# Variants of a nanobody against chorismate mutase

The starting design is a 117-residue nanobody, modelled against a bacterial chorismate mutase, where it sits mainly on a short helix and the loop that follows.

Target sequence: MPACRGVRGATTCEANTREAILVATRELLIQMIERNGIAKTDIASVFFTTSPDLTAEFPAVAARELGWNHVAMLCAHEIAVPHGLRRCIRVMIHWNTEKLPEEIRHVYLHEAASLRPDWSEASSGGHRSQNADELRLNW

Starting nanobody: QLQLVESGGGLVQAGGSLRLSCTASGSVAVMGWFRQGPGKEREFVASISWSNGKTYYVDSVKGRFTISRDNAKNTLYLQMNSLKSEDTAVYYCAALRDENDDGYGHWGKGTRVTVSS

All structures and changes in binding here come from computation, not experiment. Numbering is sequential along each chain rather than by an antibody scheme.

The binder's Phe44, Ser47, Tyr56, Leu96 and Tyr104 gather around the target's helical Ala113, Ser114 and Leu115. Binder Val30, Lys54 and Glu99 meet the target loop from Arg116 to Asp118, while binder Glu41 and Asp102 form salt bridges with target Arg86 and Arg90, respectively. Each mutation is made in the current lead, initially this nanobody, and judged against it.

## p.Tyr56Asn

Binder Tyr56 rests on target Ala113 and Ser114 and hydrogen-bonds to the His110 backbone. Is p.Tyr56Asn enhancing, neutral or detrimental for affinity?

Strongly detrimental, in the prediction. No reliable pose emerges, perhaps because small, polar asparagine cannot replace the ring's packing.

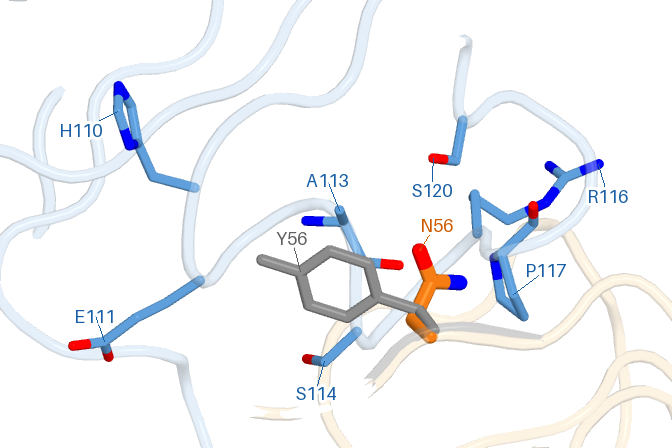
The p.Tyr56Asn site, with the old side chain gray, the new one orange, and target residues including His110, Ala113 and Ser114 blue. Throughout, dashed lines are the polar contacts of just the one model drawn; the text follows the consensus of the predictions, so the two can differ.

## p.Tyr56Leu

How does p.Tyr56Leu, which replaces the same helix-covering ring with an aliphatic group, compare with the current lead?

Its predicted affinity falls short. Leucine keeps contact with target Ala113 but loses Ser114 and the His110 hydrogen bond, although binder Trp107 gains target His83. Hydrophobic bulk seems to replace only part of the tyrosine.

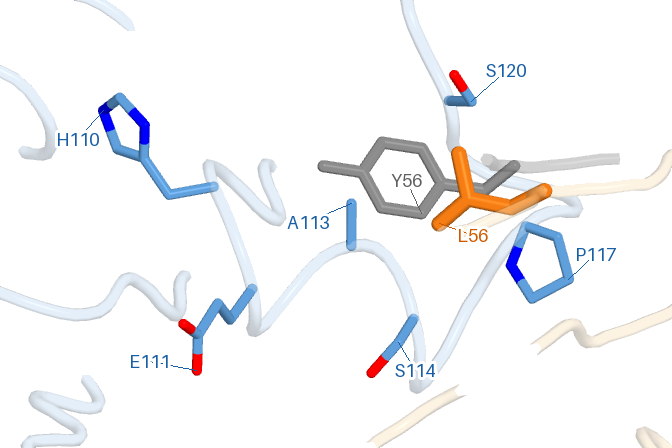
The p.Tyr56Leu site beside target His110, Ala113 and Ser114.

## p.Asp102Asn

Binder Asp102 meets target Arg90 through packing, a backbone hydrogen bond and a salt bridge. Is p.Asp102Asn worth pursuing?

Not for binding, which is predicted to be about unchanged. A hydrogen bond replaces the salt bridge and may compensate for it. Binder Glu41 also loses its bridge to target Arg86. Aspartate stays.

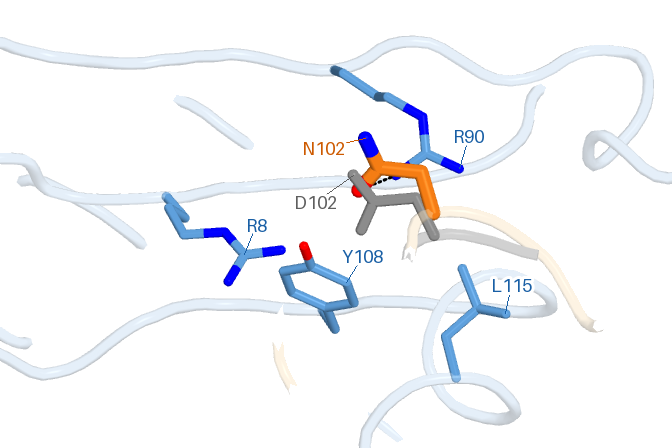
The p.Asp102Asn site among target Arg8, Arg90, Tyr108 and Leu115.

## p.Ser49Lys

Binder Ser49 grazes target Pro117 and Asp118. Would binding suffer with p.Ser49Lys?

Yes, modelled binding suffers. Lysine forms a salt bridge with target Asp118, but the pose shifts and binder Tyr56 loses its hydrogen bond to target His110. The rearrangement may cost more than the new contacts return.

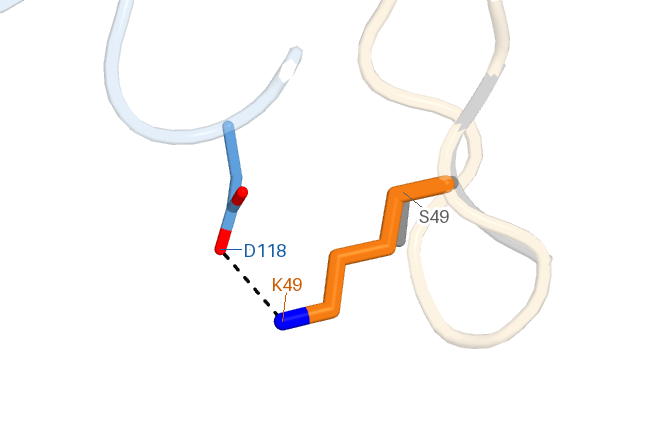
The p.Ser49Lys site beside target Asp118.

## p.Glu99Lys

Binder Glu99 makes a backbone hydrogen bond to target Arg116. Is p.Glu99Lys bad news for binding?

Yes, very bad news, by the prediction. The variant finds no convincing placement, plausibly because lysine brings a positive charge toward the arginine.

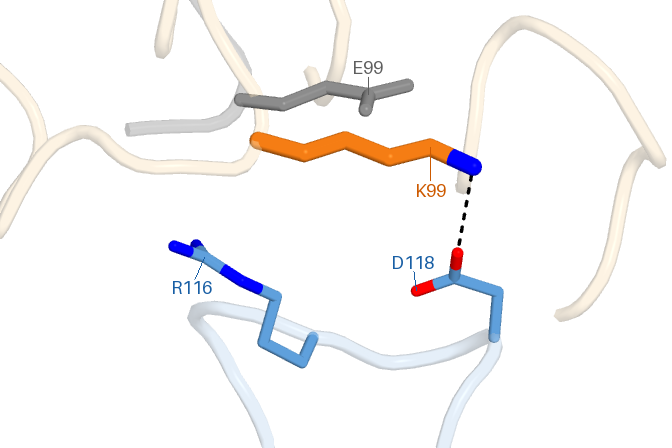
The p.Glu99Lys site with target Arg116 and Asp118.

## p.Ser47Asp

Binder Ser47 lies against target Ser114 and hydrogen-bonds to its backbone. How would you classify p.Ser47Asp: enhancing, neutral or detrimental?

It is computed to be severely detrimental, with no dependable pose. Aspartate cannot donate a hydrogen bond as serine does, and its charge is probably costly to bury.

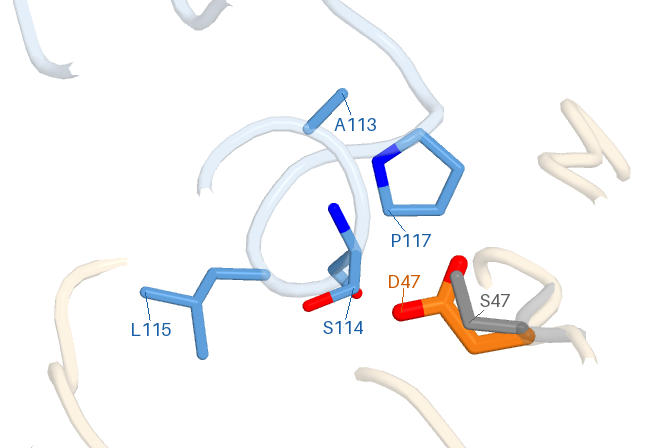
The p.Ser47Asp site facing target Ala113, Ser114 and Leu115.

## p.Leu96Phe

Binder Leu96 sits against target Leu115. Where does p.Leu96Phe stand relative to the current lead?

Below it in predicted affinity. Phenylalanine touches both Leu115 and Arg116 of the target, and contacts appear elsewhere, but the pose moves. The ring may be too bulky for the original fit.

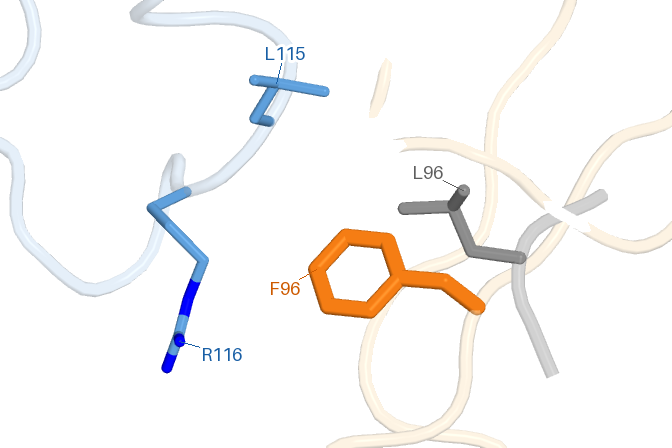
The p.Leu96Phe site with target Leu115 and Arg116.

## p.Ala29Val

Binder Ala29 has no lasting contact with the target. Does p.Ala29Val merit pursuing?

Yes, it is predicted to bind better, and it becomes the current lead. Valine makes no consistent contact either, but binder Tyr104 gains a backbone hydrogen bond to target His83, and binder Trp107 settles against that histidine. The effect is presumably indirect, perhaps through loop shape.

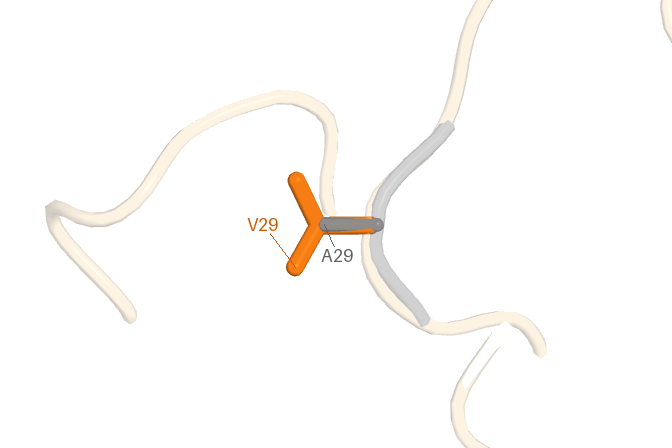
The p.Ala29Val site, with no target residue near enough to draw.

## p.Leu96Ile

In the current lead, binder Leu96 only brushes target Leu115. If p.Leu96Ile were made, would binding suffer?

No, it is expected to hold steady. Isoleucine rests on target Leu115, and binder Asp102 gains contacts with target Tyr108. A similarly sized aliphatic group seems interchangeable here, and leucine stays.

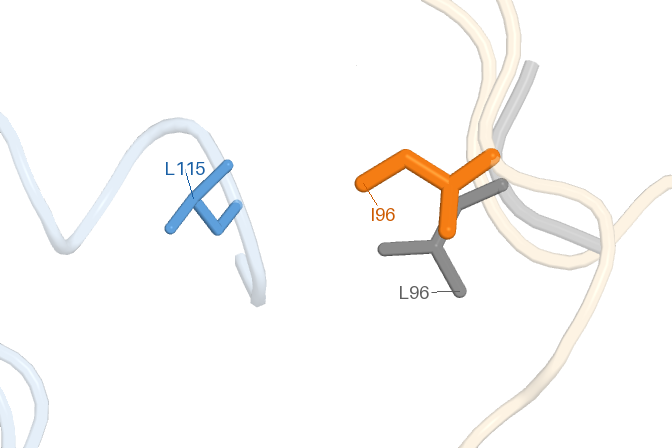
The p.Leu96Ile site beside target Leu115.

## p.Glu99Pro

Binder Glu99 now has a salt bridge with target Arg116 and a backbone hydrogen bond to target Arg8. Does p.Glu99Pro spell bad news?

Yes, predicted binding weakens. Proline makes a backbone hydrogen bond to Arg116, but both earlier interactions disappear. Losing the negative charge is a likely cause.

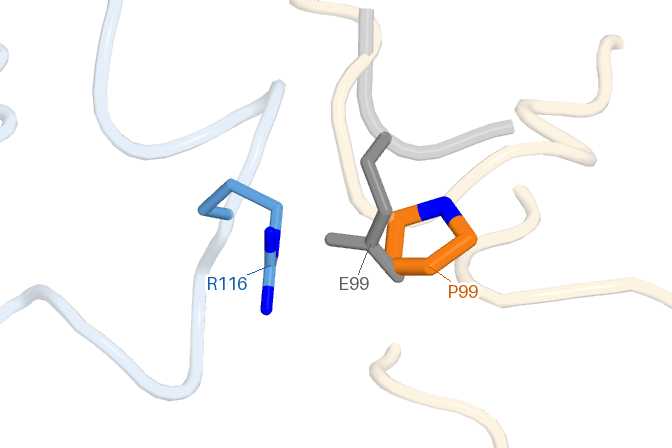
The p.Glu99Pro site beside target Arg116.

## p.Arg97Glu

Binder Arg97 makes no persistent target contact. Is the charge reversal p.Arg97Glu enhancing, neutral or detrimental?

Neutral, as modelled, and it is not kept. Glutamate also stays clear of the target, which probably explains why charge matters little here.

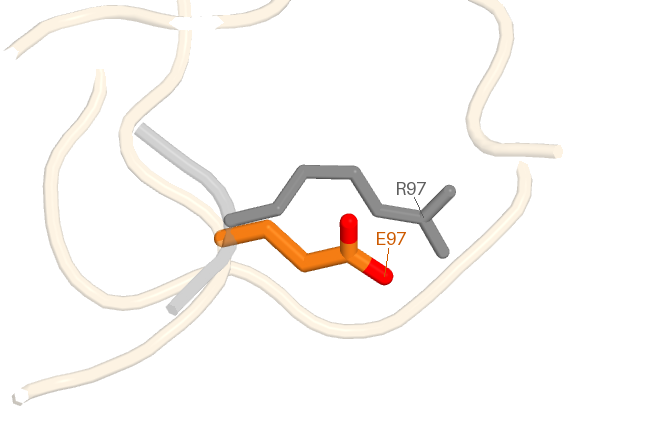
The p.Arg97Glu site, with no target residue in drawing range.

## p.Gly105Phe

Binder Gly105 also lacks a stable target contact. How does p.Gly105Phe measure up to the current lead?

It falls far short in predicted affinity, without a trustworthy pose. There may be no room for a ring, or the loop may need glycine's flexibility.

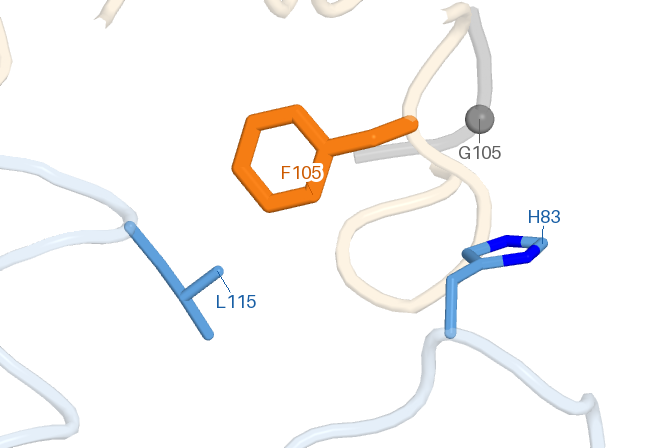
The p.Gly105Phe site with target His83 and Leu115.

## p.Asp101Phe

Binder Asp101 lightly touches target Arg8. Is p.Asp101Phe worth taking further?

No, it is predicted to bind worse. Phenylalanine still only skims Arg8, and binder Asp102 loses its backbone hydrogen bond to target Arg90 while gaining target Tyr108. The ring apparently finds little to pack against.

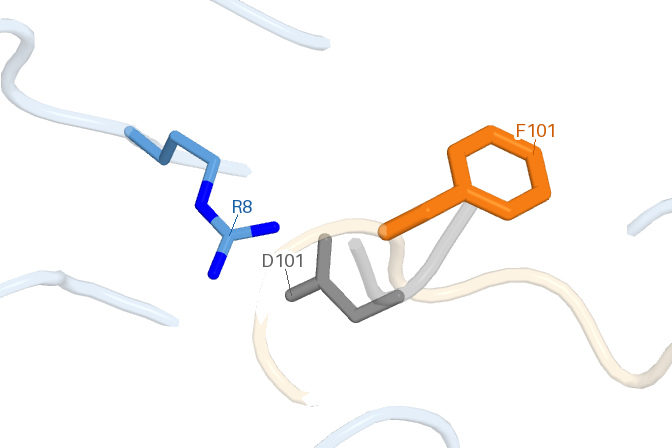
The p.Asp101Phe site beside target Arg8.

## p.Glu99Lys

With Val29 in place, binder Glu99 engages target Arg116 and Arg8. Would p.Glu99Lys hurt binding in this setting?

Yes, computed binding drops, though less sharply than before. Lysine has a backbone hydrogen bond to Arg116 but no salt bridge, again suggesting a preference for an acid.

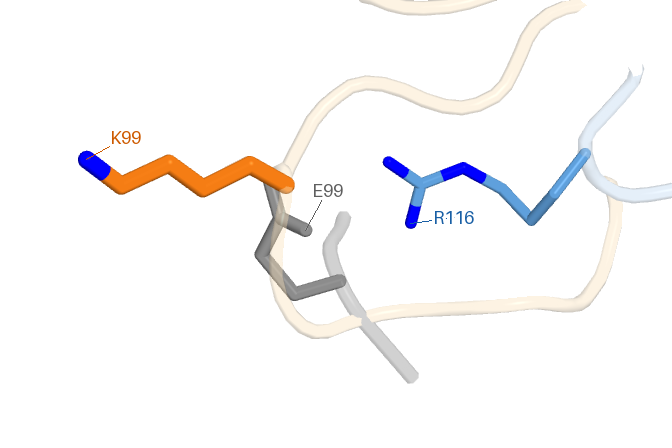
The p.Glu99Lys site beside target Arg116.

## p.Tyr56Asp

Binder Tyr56 still covers target Ala113 and Ser114. Is p.Tyr56Asp unwelcome news?

Yes, predicted binding falls steeply, and no credible pose remains. Both small polar replacements fare badly, and leucine less so, suggesting that this position needs a broad packing surface.

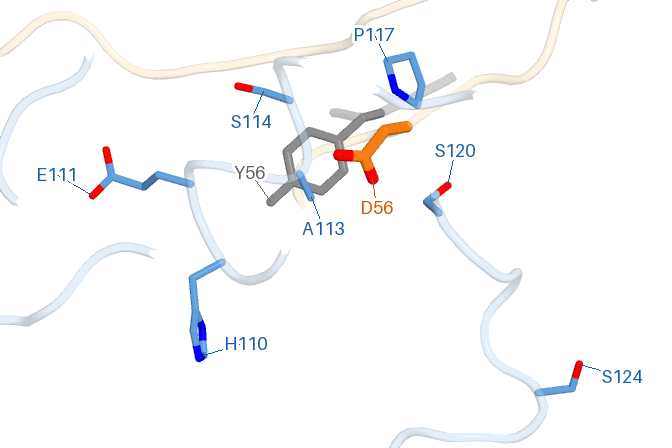
The p.Tyr56Asp site near target His110, Glu111, Ala113 and Ser114.

## p.Asn52Phe

Binder Asn52 just reaches target Asp118. Should p.Asn52Phe be classed as enhancing, neutral or detrimental?

Highly detrimental, by computation, with no well-defined complex. So faint an original contact does not explain so large a loss.

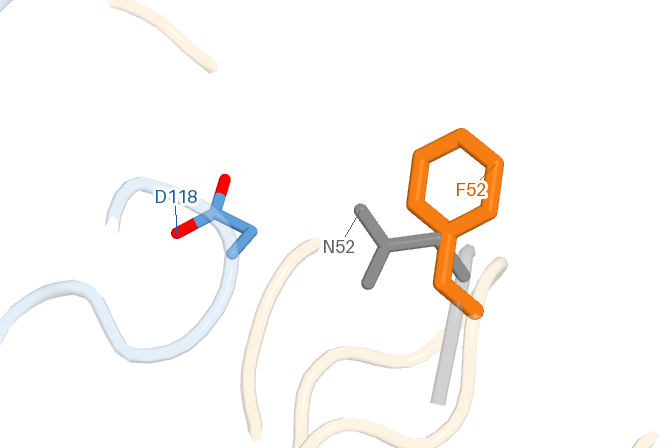
The p.Asn52Phe site beside target Asp118.

## p.Gly103His

Binder Gly103 makes glancing contact with target Leu115. How does p.Gly103His compare with the current lead?

It far outperforms the lead in predicted affinity and takes its place. Histidine itself holds no steady contact. However, binder Asp101 gains a backbone hydrogen bond to target Arg116, and binder Asp102 engages target Tyr108 and escapes the like charge of target Glu78. Binder Glu41 loses its bridge to target Arg86, and binder Glu99 its bond to target Arg8.

Loop reshaping may be responsible, but the same Asp102 changes occur in variants that do not improve, so they cannot be the whole explanation.

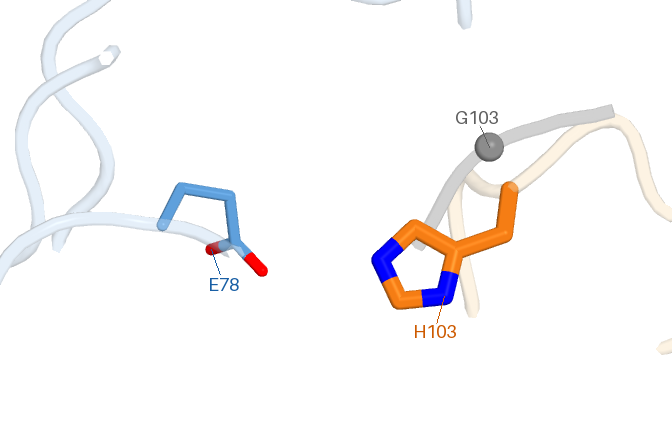
The p.Gly103His site with target Glu78.

## p.Val30Leu

Binder Val30 leans on target Pro117. Is p.Val30Leu worth pursuing?

No, it is expected to bind far worse. Leucine still meets Pro117, and binder Asn100 gains a backbone hydrogen bond to target Arg8, but binder Tyr56 and Tyr104 lose their packing against target Glu111 and Leu115, respectively. The longer side chain may disturb the fit along the helix.

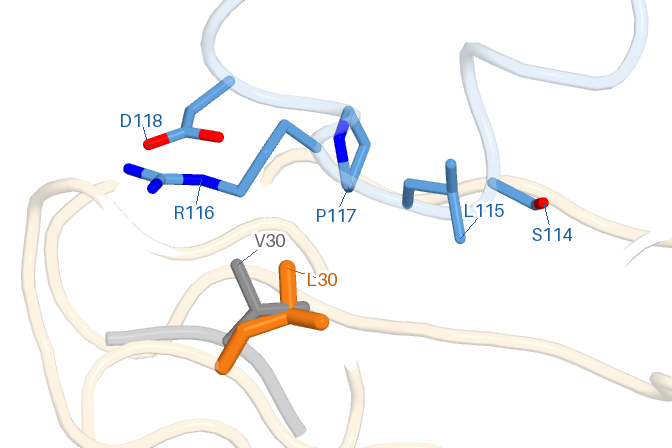
The p.Val30Leu site along target Ser114 to Asp118.

## The resulting design

The best design overall carries p.Ala29Val and p.Gly103His. It ranks far above the start in predicted binding, with a confidently modelled interface.

Final sequence: QLQLVESGGGLVQAGGSLRLSCTASGSVVVMGWFRQGPGKEREFVASISWSNGKTYYVDSVKGRFTISRDNAKNTLYLQMNSLKSEDTAVYYCAALRDENDDHYGHWGKGTRVTVSS

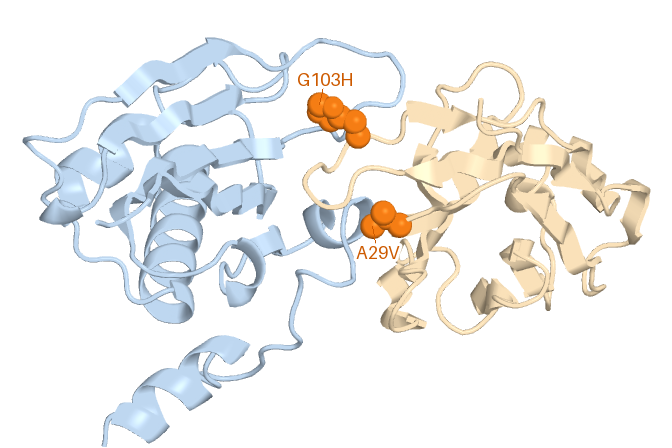
The whole complex, with the target pale blue, the binder pale orange, and binder Val29 and His103 as orange spheres.

## What this target wants

The predictions favor aromatic packing around the target helix, supplied by binder Phe44, Tyr56 and Tyr104, with binder Ser47 and Tyr104 hydrogen-bonding to the target's Ser114 backbone. They favor modest aliphatic side chains nearby: valine at binder position 30 against target Pro117, and leucine or isoleucine at 96. Binder Trp107 adds packing against target His83.

An acidic binder loop, with Glu99, Asp101 and Asp102, suits target Arg8, Arg90 and Arg116, although asparagine is tolerated at 102 in the starting design. Binder Val29 and His103 are favored without steady contacts of their own.

The predictions disfavor small polar residues at binder position 56, aspartate at 47, lysine at 49 or 99, proline at 99, leucine at 30, and phenylalanine at 52, 96, 101 or 105.